Q: A tryptophan sits in an acidic loop at one end of the site on this target, a DUF7674 domain-containing protein from unclassified Elusimicrobiota.

The target sequence is: MTQKLLEALPELTSYHDRALAASENDGEWSGQHIAYEEVMSKAIKEMLRAEQPDERLLHKIFDFLEMLAKHPEEHVQEVAHNSVCEPICSDELTLQRARKYMGPTTKDFCKAIVTWEPPAGGR

The starting design, a two-helix minibinder of 68 residues, is: LEAEKFEIWGRVREEYKAMAKREIREIKKAAGKPSREVIQETDQVFYEALLRARAESYRQIAELVRRH

Co-folded model of the target and the binder:
């Protein structure tokens, strides 16, 4: 999954390199929850906080997130929910700004997160 | 109230992530090199920390709401 993140979203390479340099992501040592939390979620939150966000990139990233949220394997859905959606939705500003880019499954995950209830289908 | 919920959530999540990262560092130090088993073990530690943070955040937020 980590290698597939940068294959699908090569635009995140600088965020990956930054996380690696800060020892927040250990490259080939890192599992999926760590990599998505420290690379993908941080990149999304940084872009959402920007004054002029790259909307094309944000649409691309959220489309990829929707694919993860709809993935037939529960483990992939859990990464999308716990390591990407939760960091975005647990921050007031990024939650507010993220809604316009969210697909329907991502919105459902976000709704479950903000209502403090276990997500449907994921743990 | 809403801002206070987000503050609790963010703080608790970062605290649990930091504790998990320290445990993960020790596991990697003991292993000496990456392997599928080590990667799975450390990812599980991180994942469980996120779940514990969620549970603790729910607990603290419920207490906050009860007081208001």
């Amino acid at each position: 999954m980590t290698q597939k993140l940068l294959e699908a979203l090569p635009e995140l390479t600088s965020y990956h390199d930054r996380a690696l340099a800060a020892s927040e992501n250990d490259g080939e040592w890192s599992g999926q929850h760590i990599a998505y939390e420290e690379v993908m979620s941080k990149a999304i939150k940084e872009m959402l906080r920007a004054e002029q966000p790259d909307e094309r990139l944000l649409h691309k990233i959220f489309d990829f997130l929707e694919m993860l949220a709809k993935h037939p394997e529960e483990h992939v859905q859990e990464v999308a929910h716990n390591s990407v959606c939760e960091p975005i939705c647990s921050d007031e500003l990024t939650l507010q700004r993220a809604r316009k880019y969210m697909g329907p499954t991502t919105k459902d995950f976000c709704k479950a997160i903000v209502t403090w209830e276990p997500p449907a289908g994921g743990r | 109230l809403e801002a206070e919920k987000f503050e609790i959530w963010g703080r608790v999540r970062e605290e649990y992530k930091a504790m998990a990262k320290r445990e993960i560092r020790e596991i990697k130090k003991a292993a000496g090199k990456p392997s599928r088993e080590v990667i799975q073990e450390t990812d599980q530690v991180f994942y469980e920390a996120l779940l514990r943070a969620r549970a603790e955040s729910y607990r603290q937020i419920a207490e906050l709401v009860r007081r208001h």

How are mutations to the binder judged?

A: Each trial is compared with the template, the best design so far. Every structure and outcome comes from computational prediction rather than measurement.

Q: In the binder's second helix, Leu51 only grazes target Asn82 and Arg123. How would p.Leu51Ile change the interaction?

A: It likely wouldn't change it, by prediction, so the template stays. Isoleucine makes no lasting contact, suggesting a peripheral position.

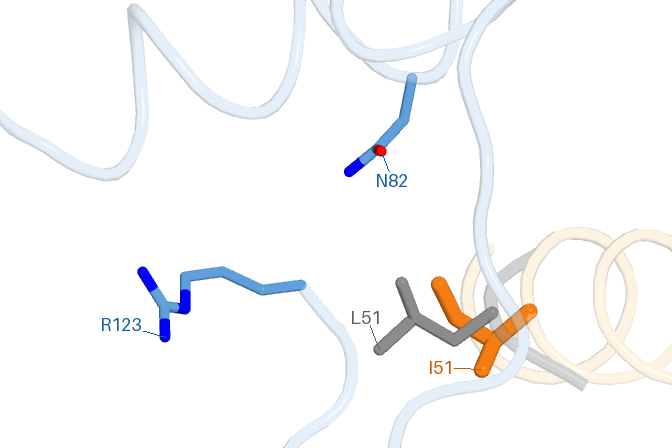
The p.Leu51Ile mutation, with the old side chain gray, the new one orange, and target Asn82 and Arg123 blue. These views use one predicted model apiece and draw its polar contacts as dashes; a bond that most other predictions lack is treated as absent in the text.

Q: Binder Glu2, in the first helix, brushes target Glu92, while Tyr58, in the second, rests on target Trp116. What does p.Glu2Arg/p.Tyr58Arg do to binding?

A: It boosts predicted binding, and both mutations enter the template. Arg2 forms a salt bridge with Glu92, and Arg58 still lies against Trp116. Binder Trp9 and Val65 also gain contact with target Val114 and Pro118, respectively. Positive charge plausibly suits this acidic surface, but neither mutation can be credited alone.

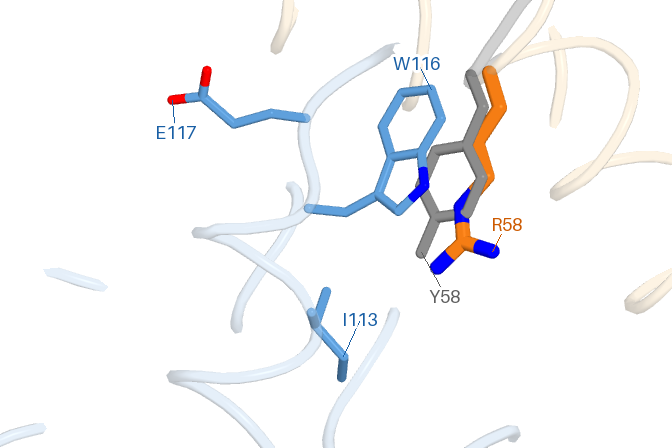
The p.Tyr58Arg mutation beside target Ile113, Trp116 and Glu117.

Q: Leu50, in the binder's second helix, leans on target Asn82. Does p.Leu50Val make a better or a worse binder?

A: A better one, as modelled, and it carries forward. Valine only skims target Glu37, Asn82 and Glu86, so the contacts don't explain the gain.

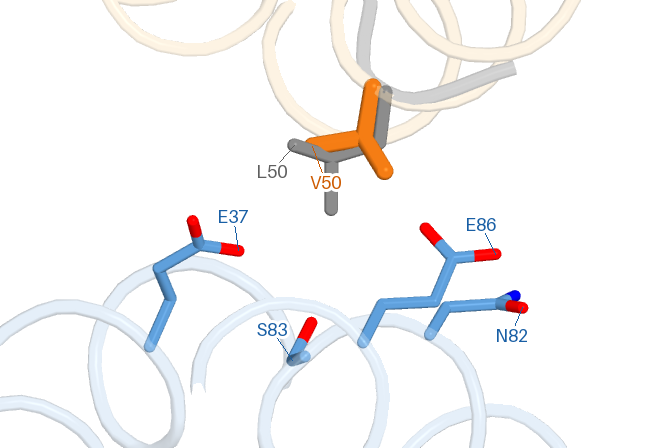
The p.Leu50Val mutation near target Glu37, Asn82 and Glu86.

Q: Arg13, in the binder's first helix, forms salt bridges with target Glu37 and Glu86, hydrogen-bonds to the Asn82 backbone and touches Pro87. How would p.Arg13Tyr affect the interaction?

A: It is predicted to weaken it greatly, so Arg13 stays. Tyrosine hydrogen-bonds to Glu37 and still meets Pro87, but a neutral ring probably cannot replace a charge held between two carboxylates.

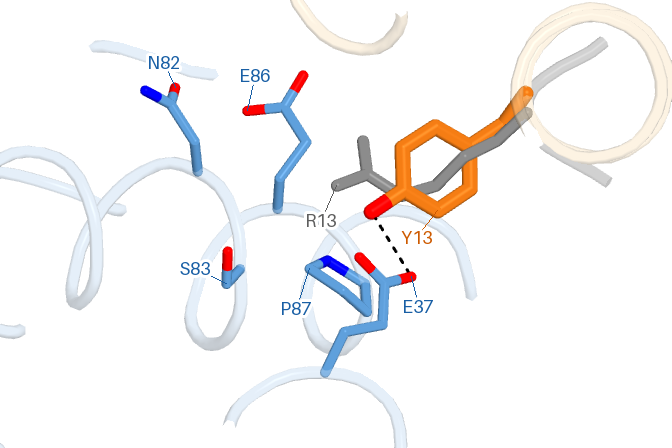
The p.Arg13Tyr mutation among target Glu37, Asn82, Glu86 and Pro87.

Q: In the same helix, Ala3 grazes target Glu92, while Lys17 pairs with target Glu37 and Glu38, near the target's like-charged Lys42. Briefly, how does p.Ala3Arg/p.Lys17His change binding?

A: It erodes computed binding, and neither is kept. Arg3 still hardly reaches Glu92, and His17 touches Glu37 without either salt bridge. The shorter, mostly neutral histidine is the likelier cause, though it isn't tested alone.

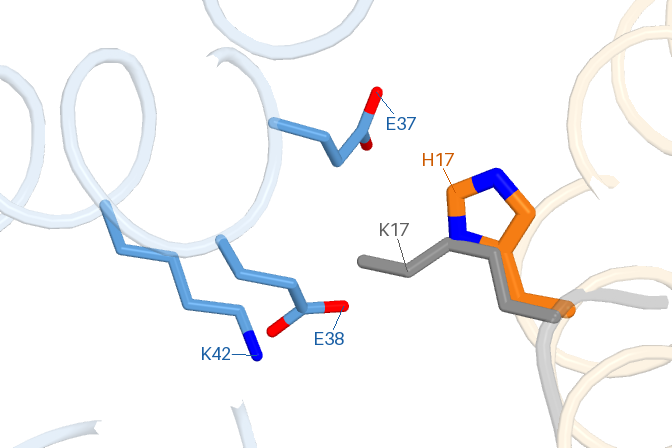
The p.Lys17His mutation with target Glu37, Glu38 and Lys42.

Q: Trp9, also in the first helix, lies against target Ser90 and Val114. Is the binder better or worse with p.Trp9Arg?

A: Better, according to the prediction, and Arg9 joins the template. It keeps both contacts and hydrogen-bonds to the backbone of target Cys89, which binder Phe6 now touches too. Arginine's long chain seems to preserve the packing while its tip adds a polar anchor.

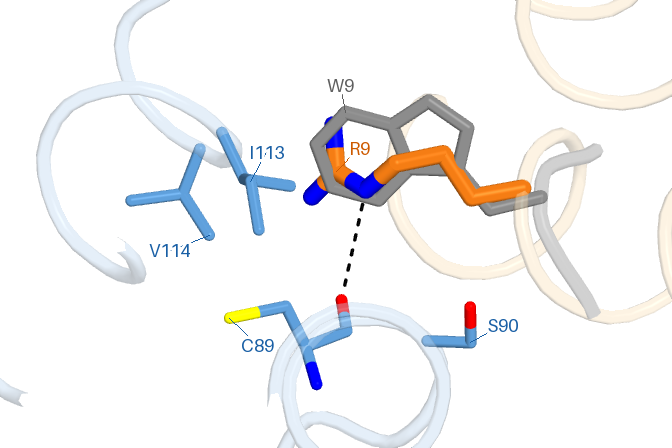
The p.Trp9Arg mutation beside target Cys89, Ser90 and Val114.

Q: Phe46, in the binder's second helix, nestles against target His33, Ile34 and Glu37. How would p.Phe46Trp alter the interaction?

A: The modelled interaction hardly changes, so Phe46 remains. Tryptophan keeps those partners, reaches target Glu38 and hydrogen-bonds to Glu37. Phenylalanine apparently already supplies the packing that matters.

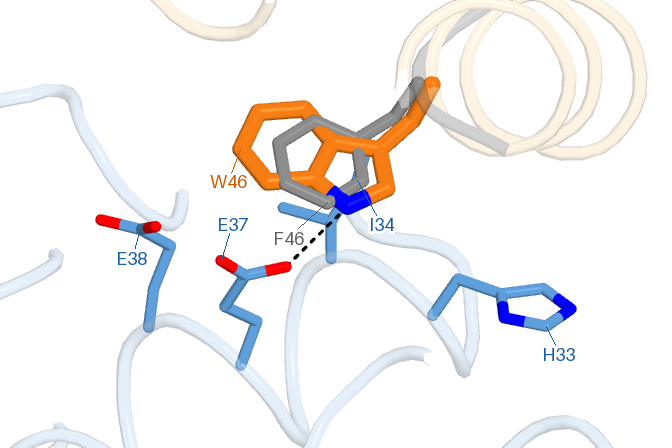
The p.Phe46Trp mutation against target His33, Ile34, Glu37 and Glu38.

Q: In the binder's first helix, Phe6 contacts target Cys89, Ser90, Asp91, Glu92, Leu95 and Val114, while Gly10 skims target Ser90. What does p.Phe6Arg/p.Gly10Ala do to binding?

A: It sharply erodes predicted binding, and the template stands. Arg6 retains only Glu92, taking a salt bridge that binder Arg2 loses, and binder Arg9 lets go of target Cys89 and Ser90. Ala10 still just skims Ser90. Losing the well-surrounded ring probably hurts, although alanine may contribute.

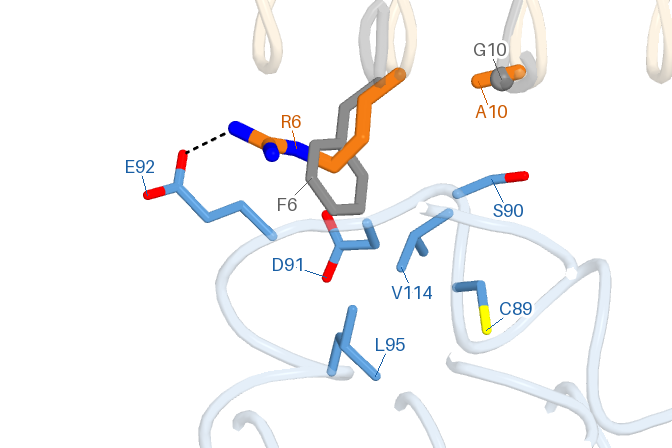
The p.Phe6Arg/p.Gly10Ala mutations with target Cys89, Ser90, Glu92, Leu95 and Val114.

Q: Back at binder Arg13, which links target Glu37 and Glu86, does p.Arg13Leu give a better or a worse binder?

A: A far worse one is predicted, and it is dropped. Leucine touches target Glu86 and Pro87 but offers neither salt bridges nor hydrogen bonds. Hydrophobic contact looks like a poor substitute in this acidic spot.

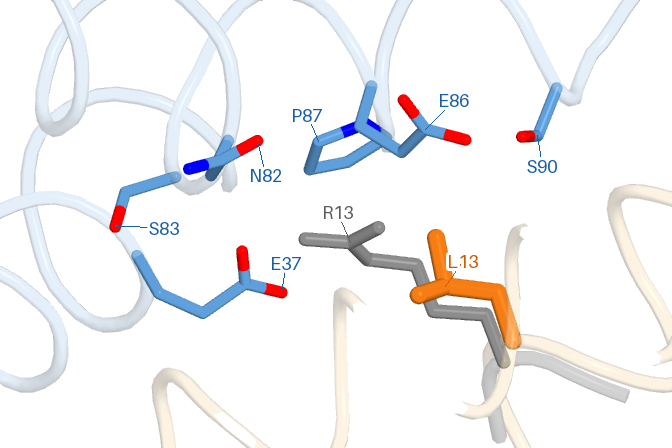
The p.Arg13Leu mutation among target Glu37, Asn82, Glu86 and Pro87.

Q: Further along that helix, Lys21 pairs with target Glu38 but sits near target Lys42. How would p.Lys21Tyr change the interaction?

A: It would strengthen it, as computed, and the template takes Tyr21. Tyrosine lies against Glu38 and hydrogen-bonds to it, plausibly keeping that partner without repelling Lys42. Binder Arg25 also gains a salt bridge to target Glu24, and binder Asp43 settles against target Gln32.

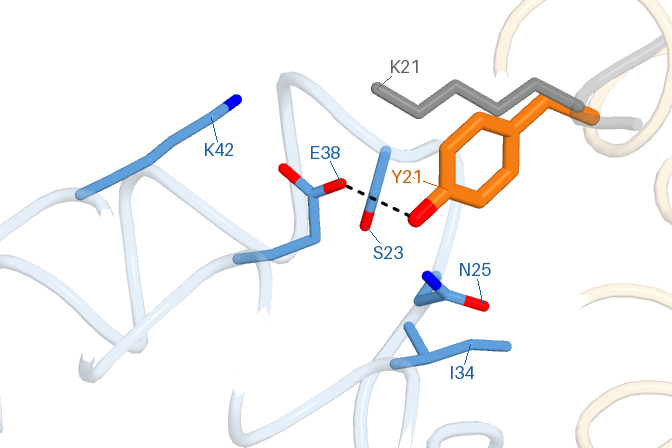
The p.Lys21Tyr mutation near target Ile34, Glu38 and Lys42.

Q: Binder Arg58 rests on target Trp116. How does p.Arg58Lys change binding?

A: It leaves predicted binding about as is, so Arg58 stays. Lysine also rests on Trp116, suggesting that either long, positive side chain can cover the ring.

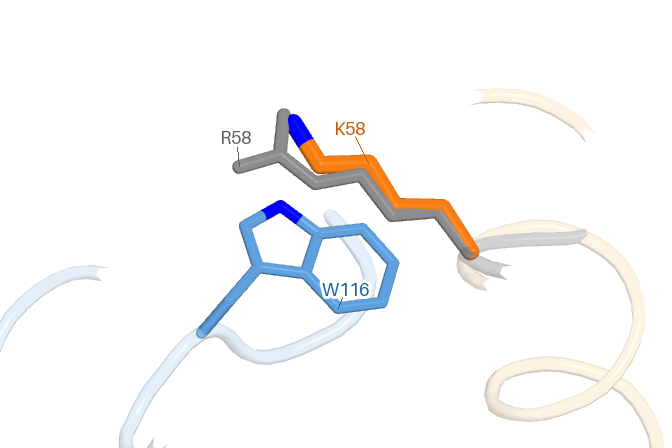
The p.Arg58Lys mutation beside target Trp116.

Q: Binder Arg2 pairs with target Glu92, while Arg9 bonds to the target's Cys89 backbone and touches Ser90 and Val114. Is p.Arg2Glu/p.Arg9Phe a better or a worse binder?

A: Much worse, as modelled, so both arginines remain. Glu2 has no stable partner, and Phe9 keeps only Ser90. Removing positive charge and a backbone hydrogen bond beside an acidic patch may explain it, but each mutation's share is unknown.

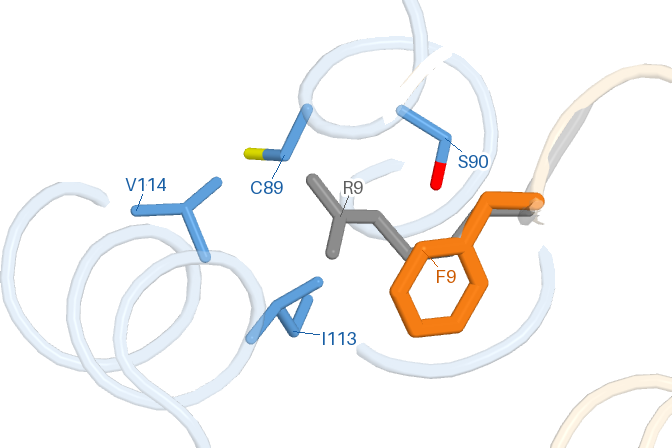
The p.Arg9Phe mutation with target Cys89, Ser90 and Val114.

Q: Lys5, early in the binder's first helix, forms a salt bridge with target Glu117. What would p.Lys5Met do to the interaction?

A: It is expected to weaken it, and Lys5 is retained. Methionine finds no lasting contact, and binder Arg9 and Arg25 lose their bonds to target Cys89 and Glu24. Since methionine is similarly long, the missing charge probably matters.

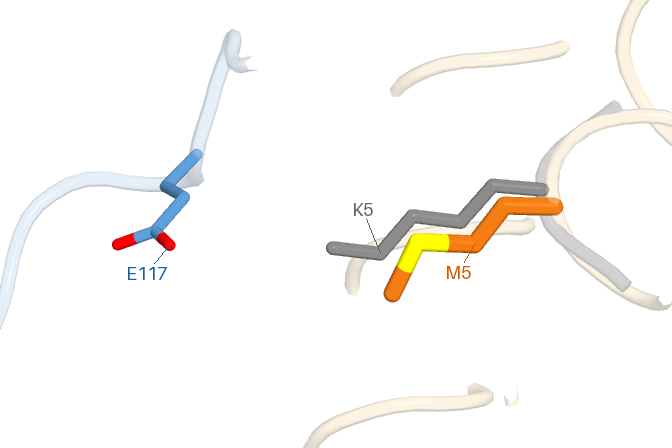
The p.Lys5Met mutation near target Glu117.

Q: Late in that helix, Arg25 pairs with target Glu24. How does p.Arg25Phe affect binding?

A: Computed binding stays about level, and the template is unchanged. Phenylalanine holds nothing steadily, so this outlying salt bridge appears dispensable.

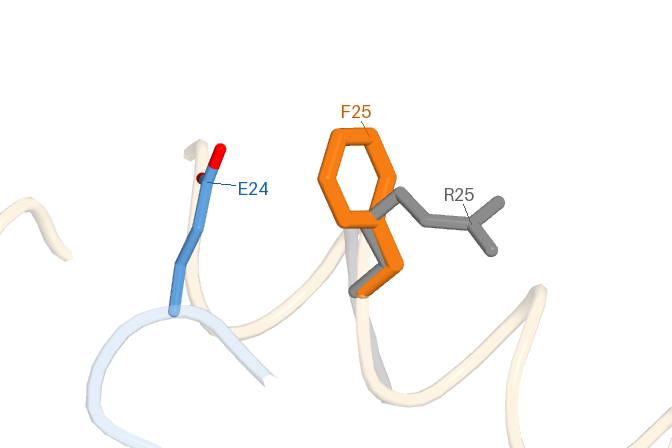
The p.Arg25Phe mutation near target Glu24.

Q: Binder Arg13 still holds target Glu37, Glu86 and the Asn82 backbone. Does p.Arg13Gln improve or worsen the binder?

A: It worsens it greatly in the prediction and is discarded. Glutamine hydrogen-bonds to target Ser90 and the Glu86 backbone, but the salt bridges vanish. As with tyrosine and leucine, binder Lys17 also loses its bridge to target Glu38. Together, these trials point to a need for arginine's charge and reach.

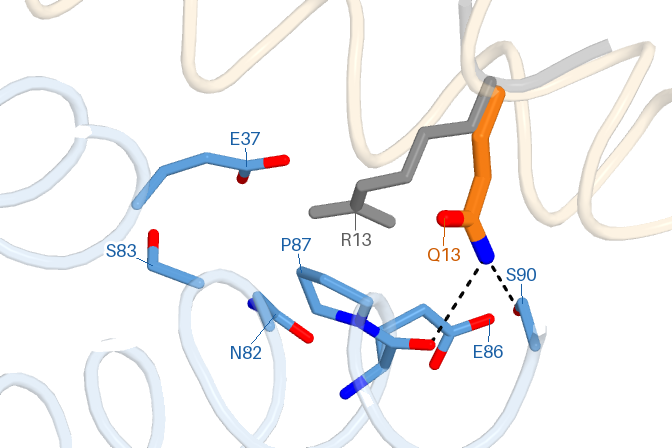
The p.Arg13Gln mutation among target Glu37, Asn82, Glu86 and Ser90.

Q: Returning to binder Arg58 on target Trp116, how would p.Arg58Val change the interaction?

A: It would weaken the modelled interaction, so the template holds. Valine scarcely reaches Trp116, and binder Lys5 loses target Glu117. A short, branched side chain probably covers the ring too poorly.

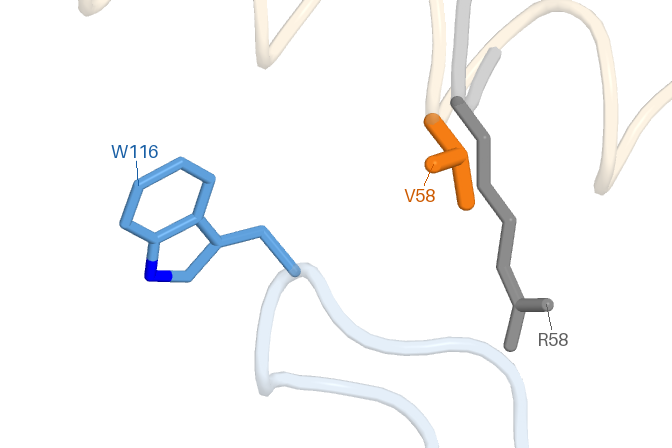
The p.Arg58Val mutation beside target Trp116.

Q: At that same contact with target Trp116, what does p.Arg58Pro do to binding?

A: It severely erodes predicted binding and isn't kept. Proline touches target Trp116 and Pro118, yet binder Phe6 loses target Cys89 and Val114. Lacking a backbone amide hydrogen, proline may distort the helix and shift this end of the interface.

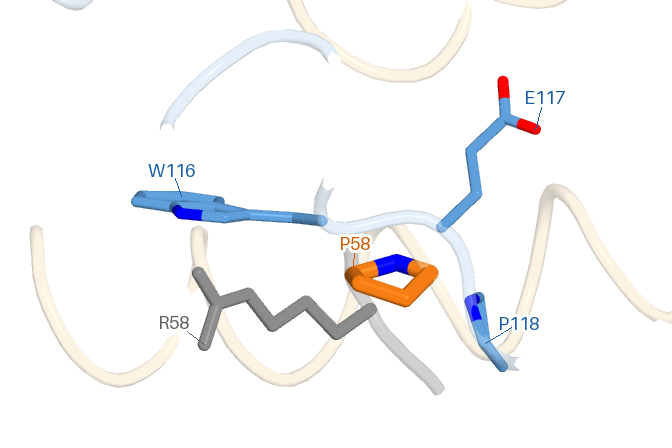
The p.Arg58Pro mutation with target Trp116, Glu117 and Pro118.

Q: Binder Arg2 has its salt bridge to target Glu92. Does p.Arg2Asn make the binder better or worse?

A: Neither; it is predicted to stay comparable, and Arg2 remains. Asparagine has no steady partner, so the bridge seems optional. Losing it is therefore unlikely to explain p.Arg2Glu/p.Arg9Phe by itself, though glutamate could add repulsion.

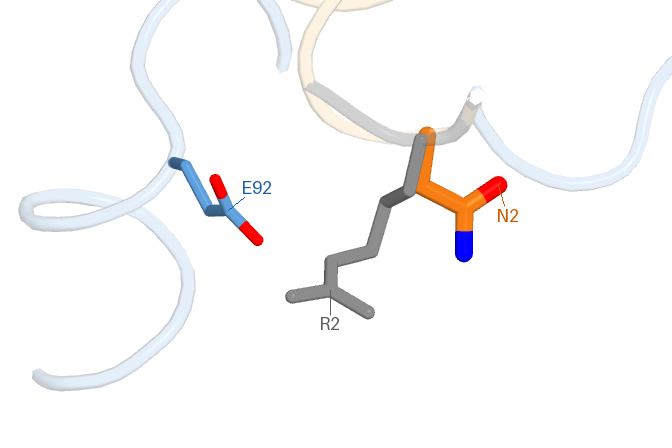
The p.Arg2Asn mutation near target Glu92.

Q: Binder Lys5 pairs with target Glu117, and Pro34, in the loop between the binder's helices, sits against target Glu28 and Trp29. How would p.Lys5Tyr/p.Pro34Glu change the interaction?

A: It would weaken it greatly, by prediction, and neither is adopted. Tyr5 makes no stable contact, Glu34 merely brushes Glu28, and binder Lys28, Val38 and Ile39 all lose target Trp29. The lost salt bridge and a flexible, acidic residue facing an acidic loop could both contribute.

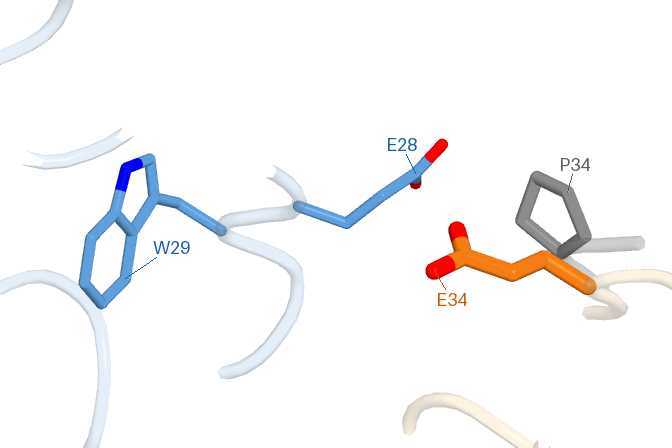
The p.Pro34Glu mutation beside target Glu28 and Trp29.

Q: Which design comes out best overall?

A: The one carrying p.Glu2Arg/p.Trp9Arg/p.Lys21Tyr/p.Leu50Val/p.Tyr58Arg. It is predicted to bind far better than the start, with a confidently modelled interface.

Its sequence is: LRAEKFEIRGRVREEYKAMAYREIREIKKAAGKPSREVIQETDQVFYEAVLRARAESRRQIAELVRRH

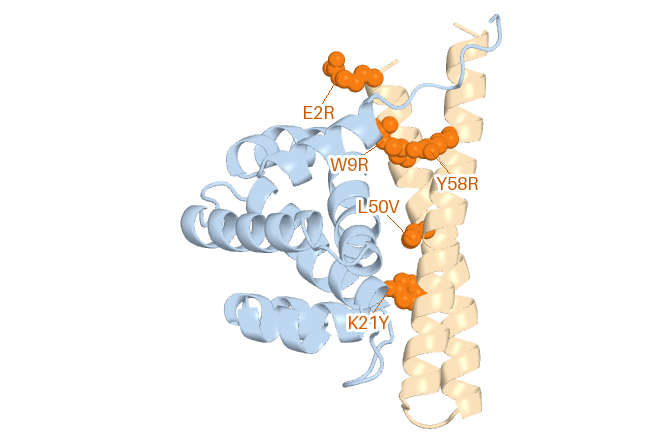
The whole final complex, with the target pale blue, the binder pale orange, and side chains that differ from the start as orange spheres.

Q: What does this target want from a binder?

A: The predictions favor well-placed positive charge along the binder's first helix. Above all, that means Arg13 between target Glu37 and Glu86, supported by binder Lys5, Arg9 and probably Lys17. Near the target's own Lys42, they prefer neutral tyrosine to lysine at binder position 21.

They also favor valine over leucine at position 50 and a long side chain, arginine or lysine, at position 58 against target Trp116. Binder Phe6, in the patch around target Ser90, and binder Pro34, against target Trp29, look worth keeping, though that evidence comes from paired mutations. Binder Asp43, Tyr47 and Arg54 supply modelled hydrogen bonds but are untested, while positions 2, 25, 46 and 51 tolerate some change.

The predictions disfavor neutral replacements for Arg13, loss of the charge at position 5, valine or proline at position 58, and combinations that strip away the packing around binder Phe6 or target Trp29.